The target is a stress-response A/B barrel domain-containing protein, and the binder is an antibody Fv. The site is a largely helical surface with adjoining loops.

Target sequence: MIKHIVMWNLAGDTPESNRQACLLLKALFEGLAGRIPGLLKIEVGVDISRIDYACDVVLYSEFDSNEALAAYATHPEHLRVRRELADSRIARHQVDYAVP

Starting Fv: VH: QVQLVQSGAEVKKPGASVKVSCKASGYTFTSRYMHWVRQAPGQGLEWVGWINLARDSTFYAQKFRGRVTMTRDTSISTAYMELSRLRSDDTAVYYCARDPDEDIPSAGAFHPWGRGTLVTVSS VL: QAVLTQPPSVSGAPGQRVTISCTGSSSNLGDYVFVHWYQQLPGTAPKLLIYENKKRPSGVPDRFSGSKSGTSASLAITGLQAEDEADYYCQSWDYSLEAYVFGGGTQLTVL

All structures here, and all verdicts on whether a mutation strengthens, weakens or preserves binding, are computed rather than measured. Numbering is sequential along each chain. Binder residues are marked heavy or light, and all others belong to the target.

At the start, the heavy chain faces the charged residues E77, R80, R83 and E84. The light chain covers P37, G38 and the stretch from D64 to T74, and the two chains meet over P76 and L79. Each round makes one mutation in the incumbent, the best design so far, and is judged against it.

## Round 1: light E98D

When introduced into the starting Fv, light E98D is predicted to impair binding severely. Light E98, in CDR-L3, rests against T74, and the variant cannot be placed reliably on the target. Aspartate keeps the charge but is one methylene shorter, which suggests that reach matters here. The glutamate stays.

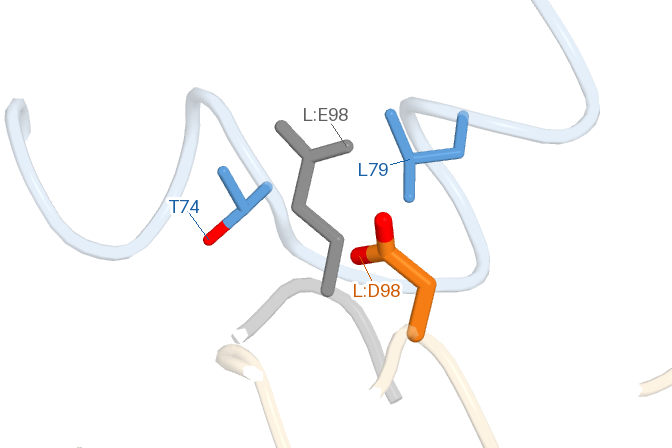
Light E98D beside T74 and L79, with the old side chain in gray, the new one in orange and target residues in blue. Each close-up shows one of several predicted models, with close polar atoms joined by dashes; the discussion ignores those that don't recur across predictions.

## Round 2: heavy Y33W

It would seem that heavy Y33W leaves predicted affinity lower. The CDR-H1 tyrosine lies against R80. Tryptophan can also pair with arginine, but its larger ring may not fit this space, though the variant's model is too uncertain to confirm that. The incumbent stands.

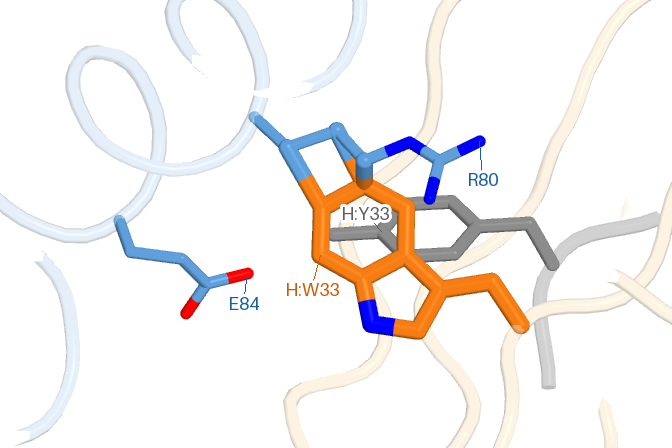
Heavy Y33W with target residues R80 and E84.

## Round 3: heavy D99Y

If the binder takes on heavy D99Y, its engagement with the target is expected to be greatly impaired. Heavy D99 forms a salt bridge from CDR-H3 to R80, and no dependable binding mode emerges for the variant. A bulky neutral ring presumably crowds the arginine while depriving it of a countercharge. The aspartate is kept.

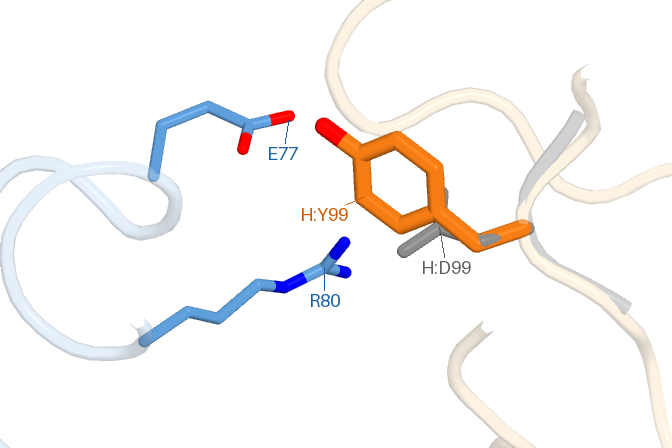
Heavy D99Y laid onto the incumbent's pose, with target residues E77 and R80.

## Round 4: heavy P105Q

The mutation is heavy P105Q. Predicted affinity: roughly maintained. Proline and glutamine alike only graze R35 from this CDR-H3 position. Elsewhere, heavy Y33 gains a hydrogen bond to E84, and light D31 is no longer close to the like-charged E67. Neither shift brings a clear advantage, so the starting design remains the incumbent.

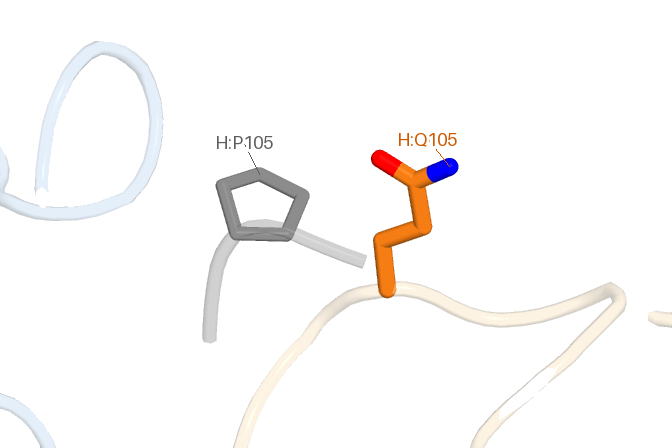
Heavy P105Q, with the old binder laid onto the new pose and no target residue near enough to draw.

## Round 5: light Y95L

Next to the incumbent, the light Y95L variant is predicted to bind better. Like the tyrosine, this CDR-L3 leucine sits against A71 and makes a backbone hydrogen bond to T74. Light Y32 gains packing against A71 and loses its packing against D64, heavy W50 loses contact with L79, and the unfavorable approach of light D31 to E67 disappears.

A smaller hydrophobic side chain may let the light-chain loops settle more comfortably around A71, although the position's own contacts do not explain the gain. Light Y95L is carried forward.

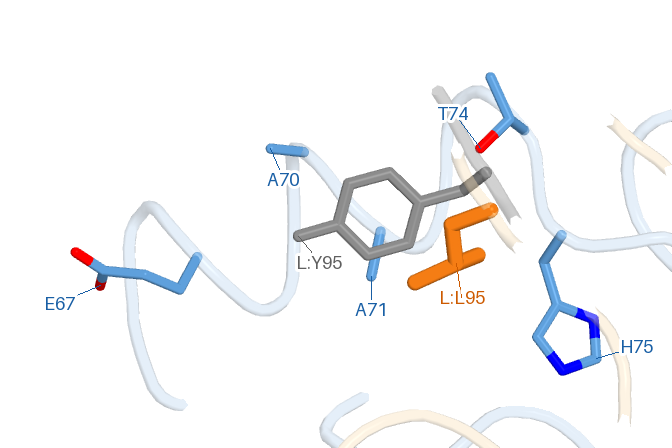
Light Y95L among target residues E67, A70, A71, T74 and H75.

## Round 6: light Y32H

Introduced into the new incumbent, light Y32H sharply impairs modelled binding. The CDR-L1 tyrosine lies across P37, G38, E67, A68 and A71 and hydrogen-bonds to D64 and S65. The variant gives no trustworthy structure, but histidine is probably too short to supply both the packing and the polar contacts. The tyrosine stays.

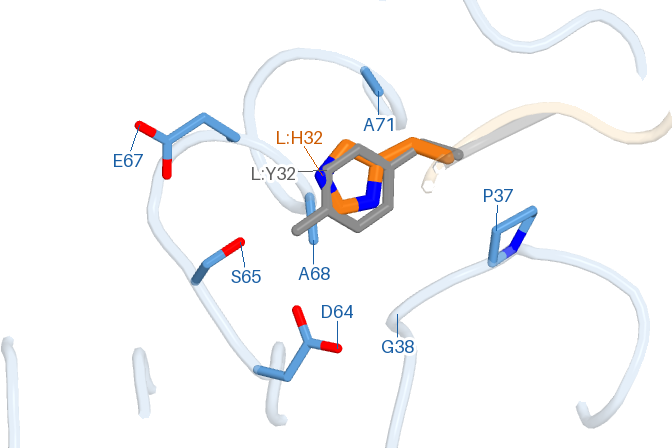
Light Y32H with target residues P37, G38, D64, S65, E67, A68 and A71.

## Round 7: heavy Y33E

Heavy Y33E appears to leave computed affinity lower. The glutamate replaces ring packing against R80 with salt bridges to R80 and R83. New packing also appears between heavy W50 and R83, heavy P105 and R35, and heavy A107 and P76.

However, R80 loses its hydrogen bond with heavy H35 and its contact with heavy W50, and E84 loses its salt bridge with heavy R55. The new charge pairs seem not to repay the disruption of this network, and the mutation is dropped.

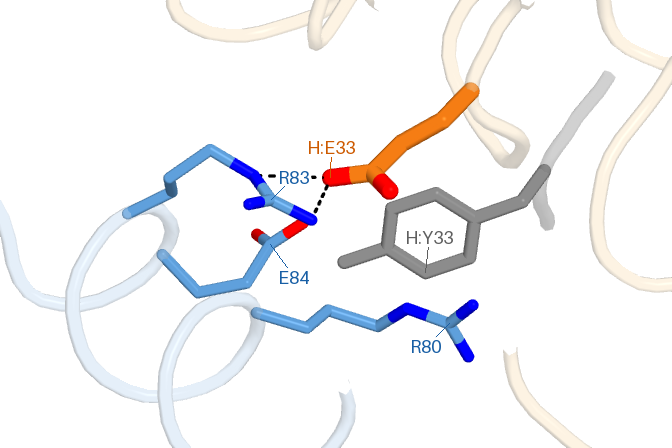
Heavy Y33E with target residues R80, R83 and E84.

## Round 8: heavy N52V

If the binder takes on heavy N52V, its engagement is predicted to weaken. The CDR-H2 asparagine hydrogen-bonds to E84, whereas valine merely rests against it. The likely cost is a carboxylate left with a nonpolar neighbor in place of a hydrogen-bond donor. The asparagine is retained.

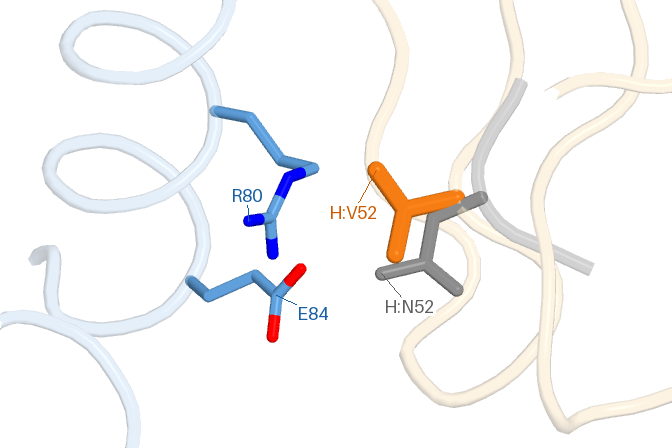
Heavy N52V with target residues R80 and E84.

## Round 9: light W93V

The mutation is light W93V. Predicted affinity: much worse. The CDR-L3 tryptophan covers P76 and L79 and hydrogen-bonds to the backbone of T74. Valine has neither the broad ring nor its NH, which may be why the variant finds no convincing placement. The incumbent is unchanged.

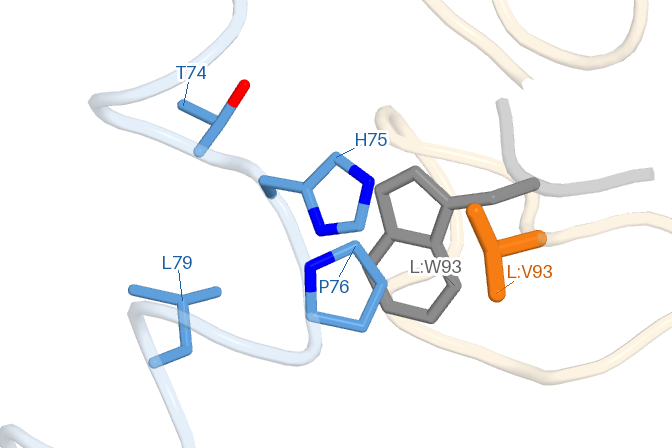
Light W93V with target residues T74, H75, P76 and L79.

## Round 10: light W93L

Compared with the incumbent, the light W93L variant is expected to bind far worse. Its position on the target is likewise unresolved. Leucine offers P76 and L79 more hydrophobic surface than valine, but its side chain still cannot hydrogen-bond to T74. Hydrophobicity alone thus seems insufficient, and the tryptophan stays.

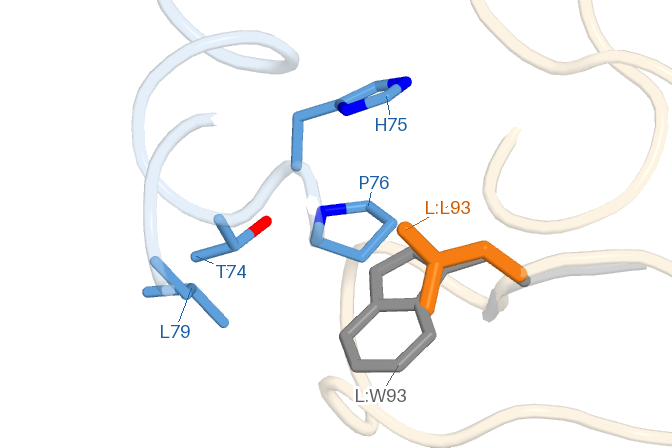
Light W93L laid onto the incumbent's pose, with target residues T74, H75, P76 and L79.

## Round 11: heavy N52H

When introduced into this binder, heavy N52H greatly impairs predicted binding. Histidine could in principle replace the asparagine's hydrogen bond to E84, but no reliable complex is obtained. Its ring may be too bulky or may present the donor at the wrong angle. The mutation is set aside.

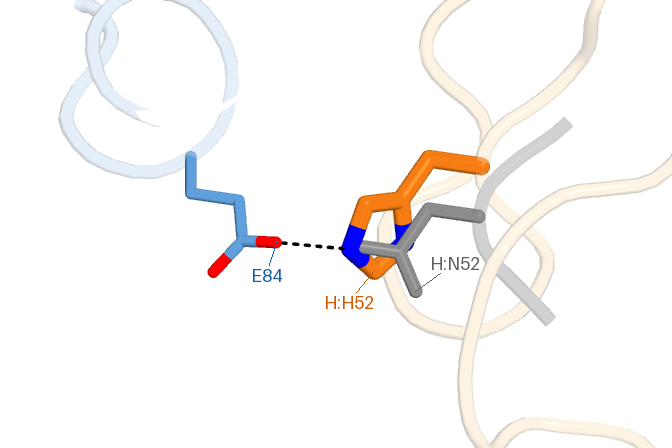
Heavy N52H beside target residue E84.

## Round 12: heavy N52D

It would seem that heavy N52D leaves modelled affinity far lower. Aspartate has nearly the shape of asparagine, but puts a negative charge where E84 had a donor. Repulsion is a plausible cause, although the variant's contacts cannot be read with confidence. The asparagine stays, and the three replacements together point to a need for a small, neutral donor.

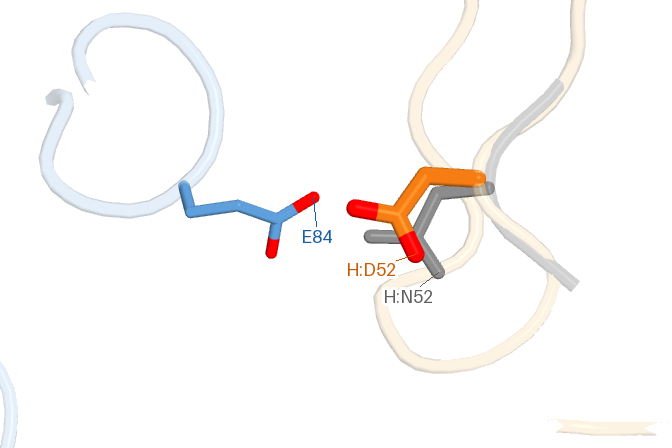
Heavy N52D laid onto the incumbent's pose, with target residue E84.

## Round 13: light L95D

Should the binder take on light L95D, its engagement is expected to suffer badly. The leucine contacts A71 and bonds to T74 through its backbone, while the variant has no well-defined bound structure. Tyrosine and leucine both give A71 a nonpolar surface, whereas aspartate would probably have to shed water with little in return. The leucine is kept.

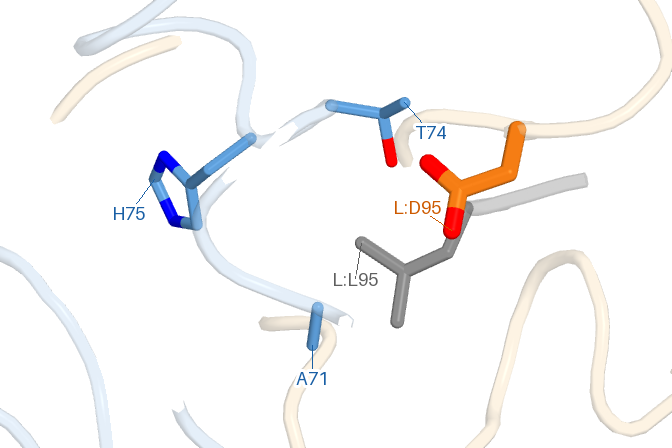
Light L95D with target residues A71, T74 and H75.

## Round 14: heavy S57R

The mutation is heavy S57R. Computed affinity: worsened. In the incumbent, this CDR-H2 serine hydrogen-bonds to E84. Arginine has the complementary charge but may be too long for a place where a small hydroxyl already reaches; the variant's geometry is too uncertain to tell. The serine stays.

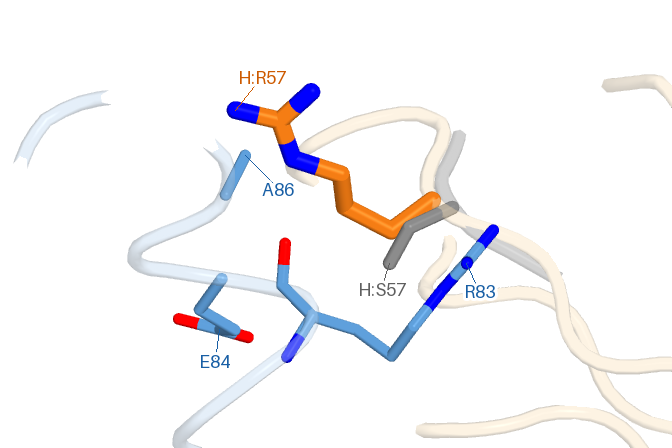
Heavy S57R with target residues R83, E84 and A86.

## Round 15: heavy Y33R

Next to the incumbent, the heavy Y33R variant is predicted to bind much worse. It replaces the ring beside R80 with another positive charge and yields no credible pose. Repulsion may explain why the loss is larger than with tryptophan or glutamate. Tyrosine, favored over all three, is retained.

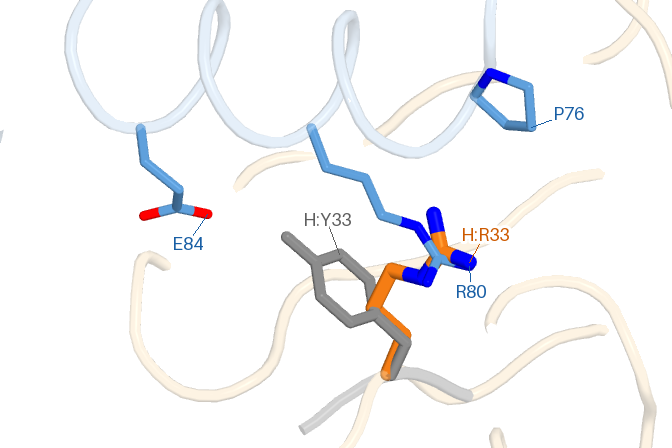
Heavy Y33R laid onto the incumbent's pose, with target residues P76, R80 and E84.

## Round 16: heavy R55W

Introduced into this binder, heavy R55W has essentially no effect on predicted binding. The CDR-H2 arginine lies against E84 and forms a salt bridge with it, while tryptophan keeps only the packing. Either the bridge contributes little or the broad ring makes up for it. The incumbent keeps its arginine.

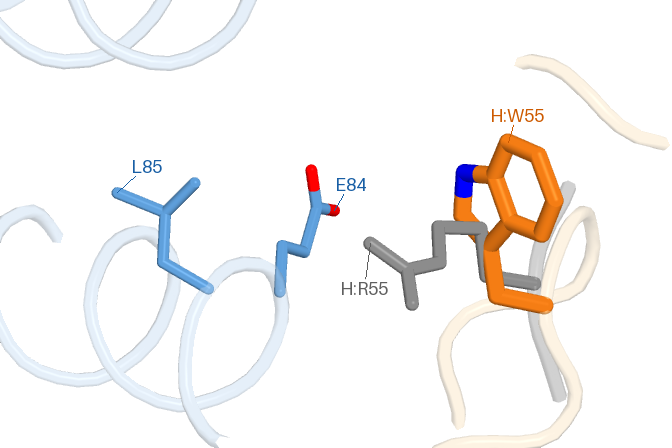
Heavy R55W with target residues E84 and L85.

## Round 17: light Y32E

Light Y32E appears to leave predicted affinity far lower. It removes the ring that spans P37, G38, E67, A68 and A71, along with the hydroxyl available to D64 and S65. The variant cannot be positioned with any certainty, but an acid near D64 and E67 would probably add repulsion to the lost packing. The tyrosine remains.

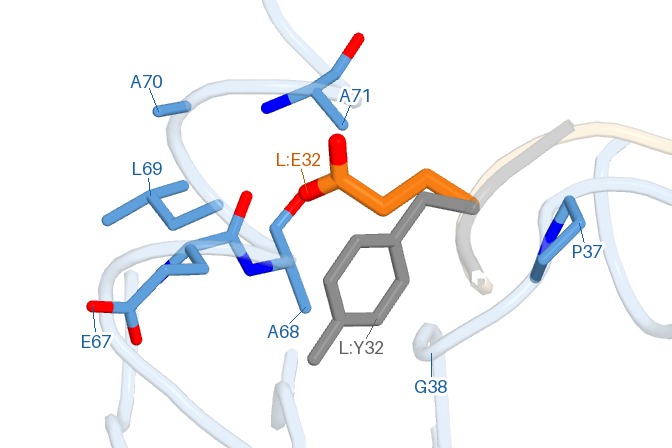
Light Y32E laid onto the incumbent's pose, with target residues P37, G38 and E67 through A71.

## Round 18: heavy P105D

If the binder takes on heavy P105D, its engagement is predicted to be greatly enhanced. The incumbent's proline makes only a backbone hydrogen bond to R35, whereas aspartate forms a salt bridge with that loop arginine. Neutral glutamine made little difference here, albeit before light Y95L, so the gain probably comes from the charge more than from removing proline. Heavy P105D is carried forward.

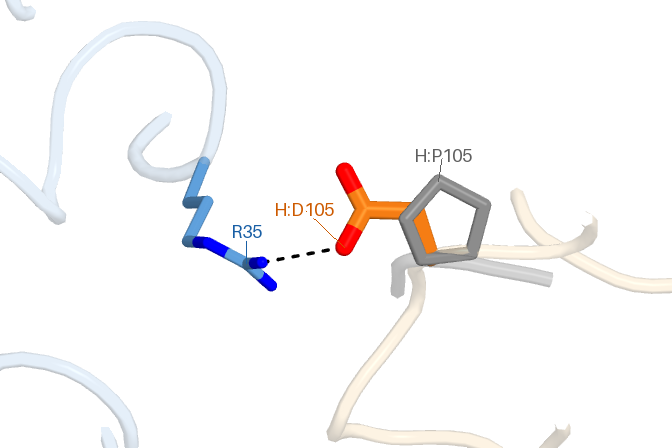
Heavy P105D beside target residue R35.

## The resulting design

The best design overall is light Y95L/heavy P105D. It is predicted to bind far better than the start, and its interface is modelled with moderate confidence.

Final Fv: VH: QVQLVQSGAEVKKPGASVKVSCKASGYTFTSRYMHWVRQAPGQGLEWVGWINLARDSTFYAQKFRGRVTMTRDTSISTAYMELSRLRSDDTAVYYCARDPDEDIDSAGAFHPWGRGTLVTVSS VL: QAVLTQPPSVSGAPGQRVTISCTGSSSNLGDYVFVHWYQQLPGTAPKLLIYENKKRPSGVPDRFSGSKSGTSASLAITGLQAEDEADYYCQSWDLSLEAYVFGGGTQLTVL

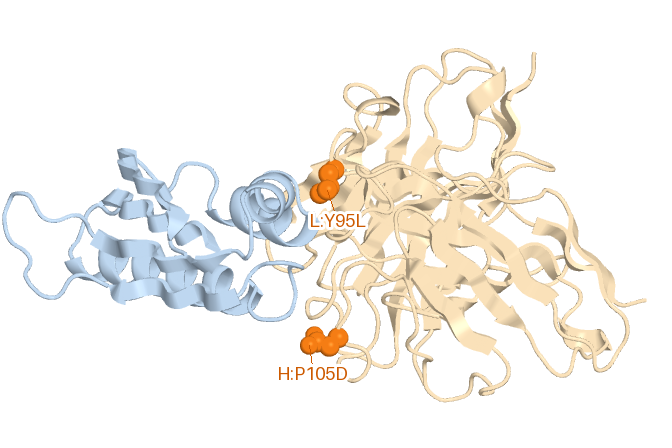
The whole final complex, with the target in pale blue, the binder in pale orange and the side chains of light L95 and heavy D105 as orange spheres.

## What the target wants

On the light chain, the predictions favor aromatics that both pack and hydrogen-bond: light Y32 between the P37 loop and the D64 to A71 stretch, and light W93 over T74, P76 and L79. Beside A71, light position 95 does best with leucine among the residues tried, and light position 98 prefers glutamate to the shorter aspartate.

On the heavy chain, they favor aspartates at positions 99 and 105, paired with R80 and R35 respectively. R80 appears best served when heavy Y33, heavy H35 and heavy W50 all keep their contacts with it. E84 suits small neutral donors, heavy N52 and heavy S57, while heavy position 55 accepts either arginine or tryptophan.

The predictions argue against shrinking light Y32 or light W93, against adding bulk at heavy positions 33, 52, 57 or 99, and against placing a charge beside A71 or a like charge beside R80 or E84. Even a complementary charge can lower predicted affinity when it replaces a well-fitted residue. It is favored where it adds a partner and leaves the surrounding contacts intact, as at R35.